Sequence of the target, an oxidoreductase or one domain of it: MTPPTPSSPPTPSSPLTPSNPLTPSRTRRPPCTLLRHEHRVVGTYVHRPELPGTVAPRPYLHPVRTLGGVTVTGLRPAEDPARLGASMAIPEVAGWNFRGGPGRRDHHGGQRHLSWLLRDPDGFVEELSWTAGGRQLLLERRTVAVRSLGTECWALDFTSALTNVTGEEIALGGAGRAGGFFWRVPRRPEPAHVFSADGEGEAAVHGRPADWLALTTDDWTLVFVGATGDTRADPWWVRTGDHPGVGSALTWQHPLPIAPADTVTRRIVTAIADTRLSLHTAARLAAQLSDRGAAV

Sequence of the starting design, an 87-residue minibinder: MVTLSRNPDDPLAAVRILHEAEPDPDARGRIRLAADGDVVLTARELIDVMRRVTGKPRLTAMEMLLFLFDHPDRIMEAVEEYDRRRR

The site lay on the target's strands, where Leu117, Leu118, Phe124, Val125 and Ala145 offered nonpolar surface among Asp120, Asp122, Arg141, Arg147 and Arg267. The binder met it mainly with helices 1 and 3. Below, residues numbered above 100 belong to the target and the rest to the binder. All structures and binding effects were computed, not measured. Each mutant was compared with its parent, the best design up to that point.

## Mutant 1

The replacements were Val15→Ser, Arg16→Tyr and Leu65→Met. Val15 had grazed Leu118, Arg16 had hydrogen-bonded to the Leu117 backbone, and Leu65 had brushed Leu118 and Val125. With these changes, predicted affinity decreased.

Tyr16 lay against Leu118 without that hydrogen bond, Ser15 lost contact, and Met65 only grazed Val125. The binder shifted, breaking the Asp9–Arg141 salt bridge and pulling Leu12 off Leu117 and Val125. Weaker anchoring of helix 1 was a plausible cause.

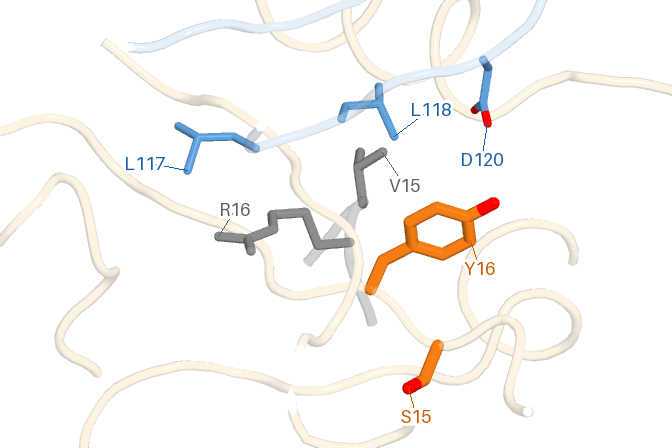
Arg16→Tyr and Val15→Ser near Leu117, Leu118 and Asp120, with old side chains gray, new ones orange and target residues blue. These views use one predicted model apiece and draw its polar contacts as dashes; some don't hold up in repeat predictions, and the text doesn't count them.

## Mutant 2

This mutant combined Asp9→Glu, Ala61→Lys, Leu66→Val and Phe69→Tyr. Asp9 had paired with Arg141, Ala61 had touched Leu118, and Leu66 had rested on Ala145 and Arg147; Phe69 had no stable partner. In a word, the prediction was neutral, and the parent stayed.

Lys61 formed a salt bridge with Asp120, Tyr69 reached Thr143 and Arg267, and Asp70 gained Arg147. However, Glu9 lost Arg141, Val66 kept only Arg147, and Arg16 lost its hydrogen bond. Gains and losses apparently cancelled.

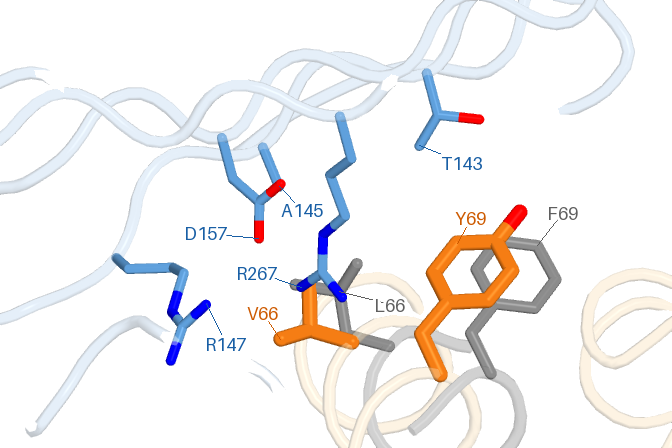
Leu66→Val and Phe69→Tyr beside Thr143, Ala145, Arg147 and Arg267.

## Mutant 3

Glu22→Leu, Gly29→Asp, Leu33→Ile and Met50→Tyr all replaced residues with no lasting target contact. Given this set, the model expected diminished binding.

The binder moved, bringing the backbones of residues 20 and 22 to Arg141, along with the like-charged Arg28. Asp9 lost its salt bridge, and Leu12 left Leu117 and Val125. The new placement seemed poorer, but no single replacement could be blamed.

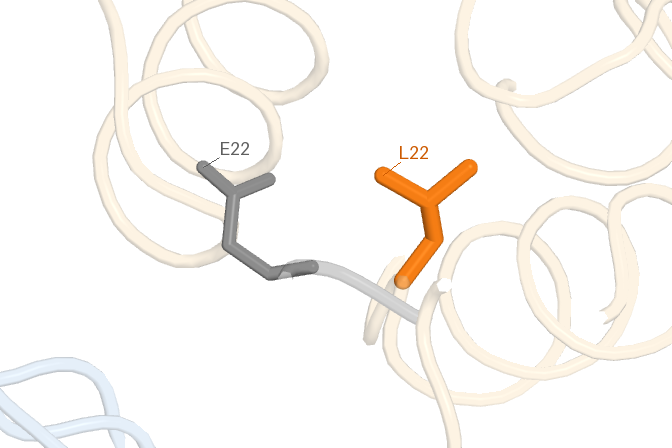
Glu22→Leu, with the old binder laid onto the new pose and no target residue near enough to draw.

## Mutant 4

Val53→Met and Gly55→Tyr lay away from the interface, while His71→Gln replaced a loop residue that had grazed Arg292. In terms of predicted binding, this was a large step backward.

Gln71 only brushed Val296, and the other new residues found no partner. The binder shifted, and both Asp9 and Leu12 lost Arg141. Glycine permits backbone angles unfavorable to tyrosine, so loop strain may have contributed.

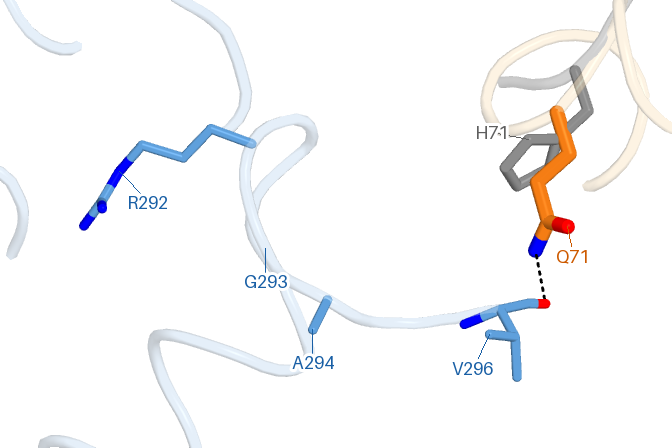
His71→Gln near Arg292, Gly293 and Val296.

## Mutant 5

Leu65→Phe enlarged a residue lightly touching Leu118 and Val125, and Arg74→Tyr changed one with no steady contact. With this pair, modelled affinity fell.

Phe65 settled against Leu118, Val125 and Thr143, and Tyr74 remained free. Meanwhile, packing was lost between Leu12 and Arg141, Arg16 and Leu117, and His19 and Leu118. The ring may have gained its contacts by crowding helix 1.

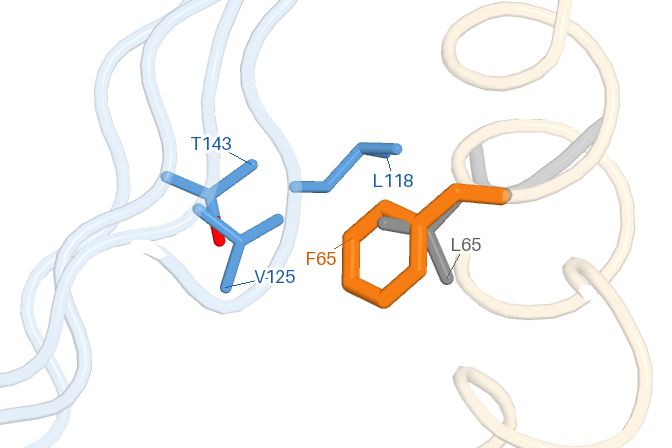
Leu65→Phe beside Leu118, Val125 and Thr143.

## Mutant 6

The replacements were Arg16→Gln, Gly29→Asp, Phe69→Trp and His71→Tyr. Arg16 had bonded to the Leu117 backbone and His71 had grazed Arg292, while Gly29 and Phe69 lacked stable partners. The predicted result, in a word, was better, and all four were carried forward.

Gln16 preserved the hydrogen bond, and Asp29 made no contact. Trp69 lay against Thr143 and Thr159, Tyr71 hydrogen-bonded to the backbone of Arg292 and Gly293, and the backbones of residues 69 and 70 bonded to Arg292. The larger aromatics probably extended the interface enough to outweigh losing the Asp9–Arg141 and His19–Leu118 contacts, although neither was tested alone.

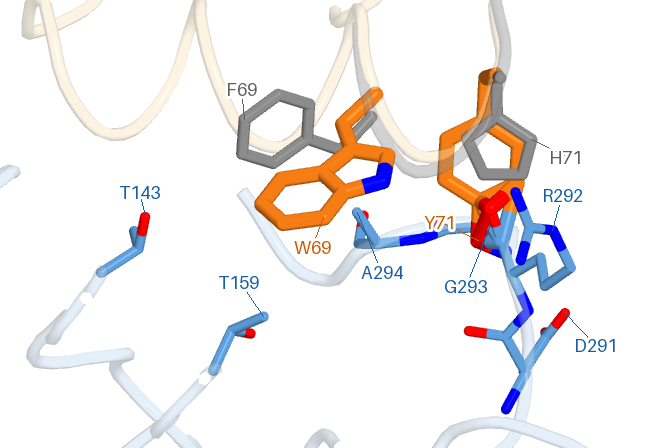
His71→Tyr and Phe69→Trp with Thr143, Thr159, Arg292 and Gly293.

## Mutant 7

This mutant carried Ala61→Leu, Met62→Phe and Tyr71→Arg. Ala61 had touched Leu118, Met62 had covered Asp122, Gly123, Phe124, Thr143 and Ala145, and Tyr71 had held Arg292 and Gly293. Given these replacements, weaker binding was expected.

Phe62 spread onto Leu118 and Val125, and Asp9 regained Arg141. But Leu61 merely grazed Asp120, Leu66 left Arg147, and Arg71 had no steady partner. Losing the tyrosine's hold on the target loop was a likely cost.

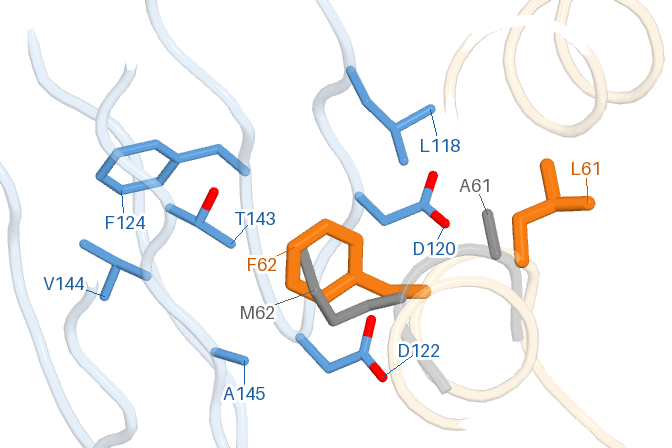
Met62→Phe and Ala61→Leu near Leu118, Asp120, Phe124 and Ala145.

## Mutant 8

Thr60→Tyr, Glu63→Tyr, Leu66→Gln and Tyr71→Trp were made together. Thr60 had hydrogen-bonded to Asp122, Glu63 had sat near that like charge and touched Val296, Leu66 had rested on Arg147, and Tyr71 had bonded to the target loop. For predicted binding, the mutant fell far behind its parent.

The binder could not be placed reliably, so new contacts were unknown. Altering several interface residues at once may have removed too much support.

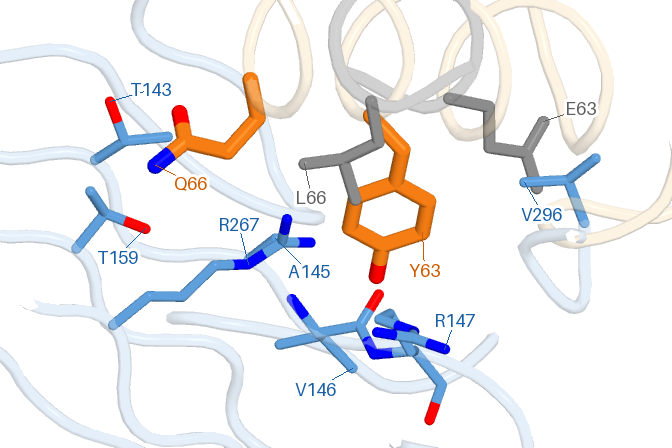
Leu66→Gln and Glu63→Tyr laid onto the parent's pose, near Ala145, Arg147, Arg267 and Val296.

## Mutant 9

Thr60→Val removed the hydroxyl from a residue hydrogen-bonded to Asp122, and Leu66→Phe enlarged the one against Arg147. With both in place, computed affinity dropped sharply.

Again, no dependable complex emerged. Valine resembles threonine in shape but has no side-chain hydrogen-bond donor, and phenylalanine may have fitted poorly at 66. The two effects could not be separated.

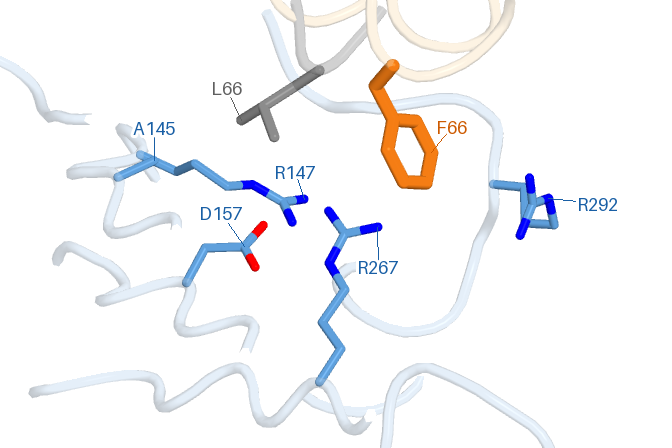
Leu66→Phe laid onto the parent's pose, near Ala145, Arg147 and Arg267.

## Mutant 10

Pro11→Ile in helix 1 and Ile75→Leu in helix 4 changed residues with no stable target contact. Summed up briefly, the prediction was far better, and this mutant became the parent.

Neither new residue engaged the target. Asp9 recovered Arg141 and Trp69 reached Arg267, while Met62 lost Thr143 and Asp70 lost its backbone bond to Arg292. These contacts hardly explained so large a gain. Removing a proline and introducing helix-favoring leucine may have steadied the fold.

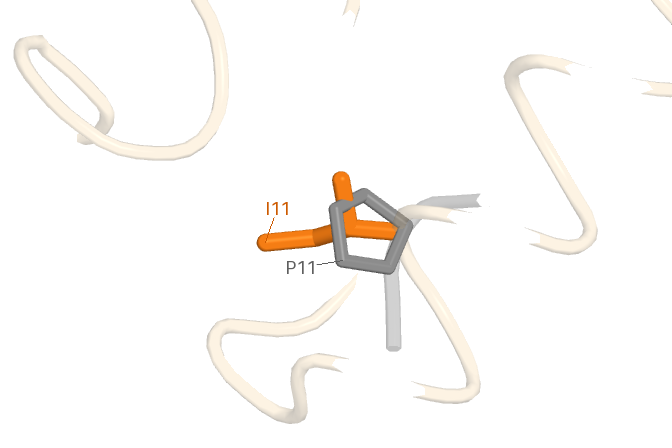
Pro11→Ile, with no target residue near enough to draw.

## Mutant 11

The replacements were Met62→Phe, Trp69→Arg and Tyr71→His. Met62 had covered Asp122 through Phe124 and Ala145, Trp69 had lain on Thr143, Thr159 and Arg267, and Tyr71 had bonded to the Arg292 backbone. Given these changes, the model anticipated reduced binding.

Phe62 again broadened its contacts, but Arg69 lost the tryptophan's packing and put positive charge beside Arg267. His71 touched only Val296. Repulsion and the loss of both large aromatics probably dominated.

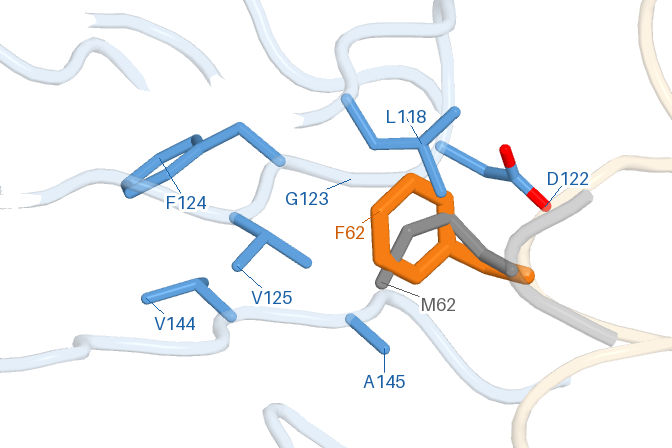
Met62→Phe among Leu118, Gly123, Phe124, Val125 and Ala145.

## Mutant 12

Glu22→Leu and Pro23→Arg in helix 1 accompanied Leu68→Ser in helix 3. None of the old residues had steadily touched the target. In terms of predicted binding, this was an improvement, and all three were retained.

The new residues also stayed clear of the target. His19 gained packing against Leu118 and Asp120, while Ala61 left Leu118. The effect was presumably indirect, perhaps through a better-seated helix 1. Glu22→Leu had also appeared in the weaker mutant 3, so its own contribution remained unclear.

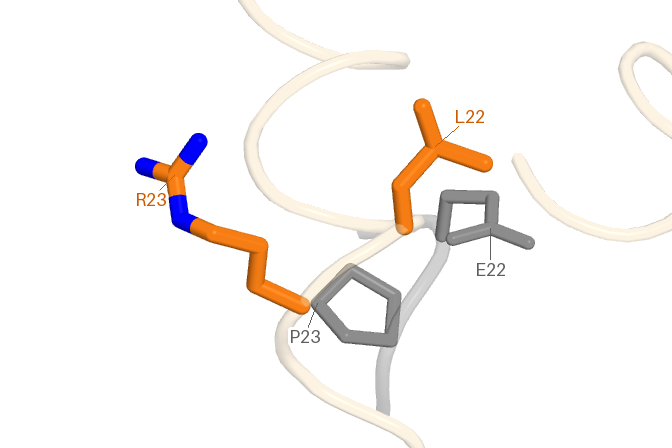
Pro23→Arg and Glu22→Leu, with no target residue within drawing distance.

## Mutant 13

Leu65→Tyr replaced a residue grazing Val125 and Thr143, and Leu66→Met replaced the partner of Arg147. With this pair, predicted affinity decreased greatly.

Tyr65 pressed on Val125 and Thr143, and Met66 traded Arg147 for Ala145. Leu12 lost Arg141, and Trp69 lost Arg267. As in mutant 5, a ring at 65 may have displaced more useful contacts.

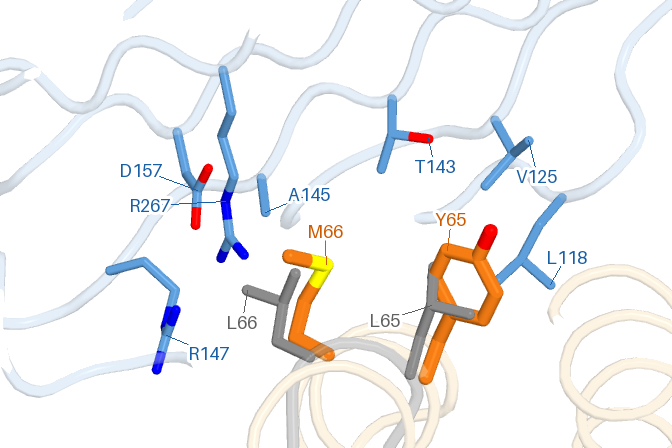
Leu66→Met and Leu65→Tyr near Val125, Thr143, Ala145 and Arg147.

## Mutant 14

Arg6→Ser changed a loop residue without a stable partner, and Leu65→His changed the light contact with Val125 and Thr143. The computed outcome, in short, was much worse.

The model found no trustworthy placement. A polar ring may have suited this largely nonpolar spot poorly, though an effect of Ser6 could not be excluded.

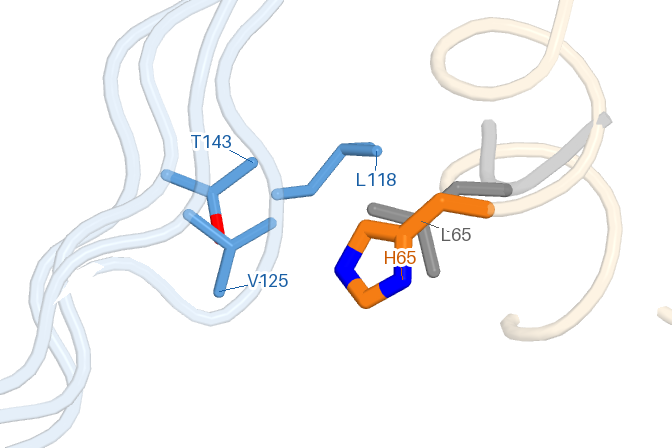
Leu65→His beside Leu118, Val125 and Thr143.

## Mutant 15

This mutant combined Leu12→Arg, Met62→Phe and Leu66→Ala. Leu12 had rested on Leu117, Leu118, Val125 and Arg141, Met62 on Leu118, Asp122 through Phe124 and Ala145, and Leu66 on Arg147. Given these replacements, the model expected greatly diminished binding.

The binder's position was too uncertain to assign contacts. Arg12 would have brought charge onto a nonpolar patch beside Arg141, and Ala66 was probably too short to reach Arg147.

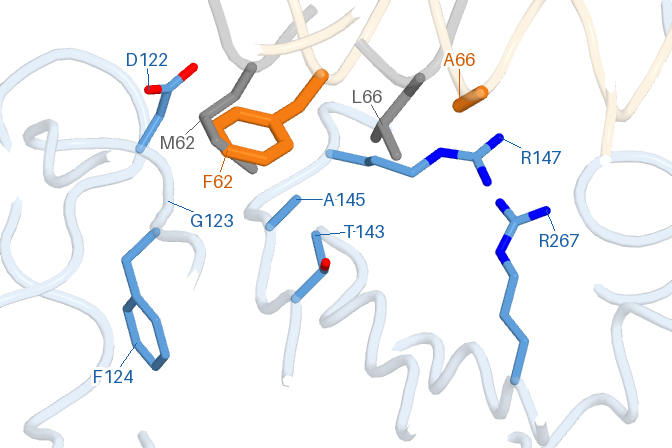
Met62→Phe and Leu66→Ala near Gly123, Phe124, Ala145 and Arg147.

## Final design and site preferences

Mutant 12 was best overall, with a confidently modelled interface and far better predicted binding than the starting design. It carried Pro11→Ile, Arg16→Gln, Glu22→Leu, Pro23→Arg, Gly29→Asp, Leu68→Ser, Phe69→Trp, His71→Tyr and Ile75→Leu.

Final sequence: MVTLSRNPDDILAAVQILHEALRDPDARDRIRLAADGDVVLTARELIDVMRRVTGKPRLTAMEMLLFSWDYPDRLMEAVEEYDRRRR

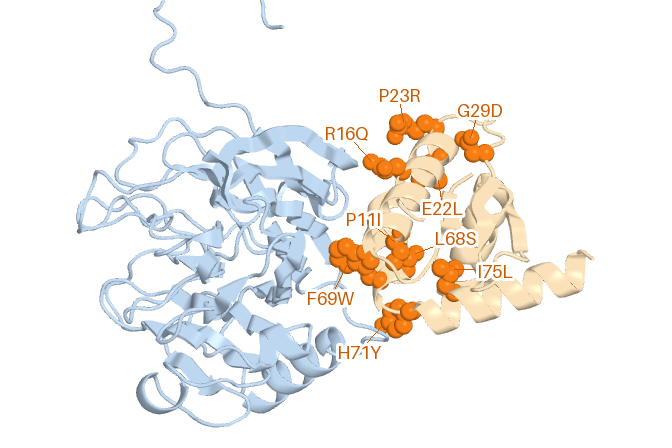
The final complex, with the target pale blue, the binder pale orange and side chains differing from the start as orange spheres.

On helix 1, the predictions favored nonpolar Leu12 against Leu117, Leu118 and Val125, and hydrogen-bond donors at 16 and 19 for the Leu117 backbone and Asp120. Asp9 paired with Arg141, although one improvement came without that bridge. Replacing the helix's prolines accompanied predicted gains despite adding no direct contact.

In and around helix 3, the favored residues were Thr60 bonding to Asp122, flexible Met62 over Gly123, Phe124 and Ala145, and aliphatic residues at 65 and 66. Large aromatics suited 69 and 71, with Trp69 covering Thr143, Thr159 and Arg267, and Tyr71 finally bonding to the Asp291 backbone. Acidic Asp70 complemented Arg267 and Arg292.

The predictions argued against rings at 62 or 65, loss of the threonine at 60, and arginine at 12, 69 or 71. At 66, only valine appeared in a mutant that matched its parent. Because replacements always came in groups, these preferences remain inferences.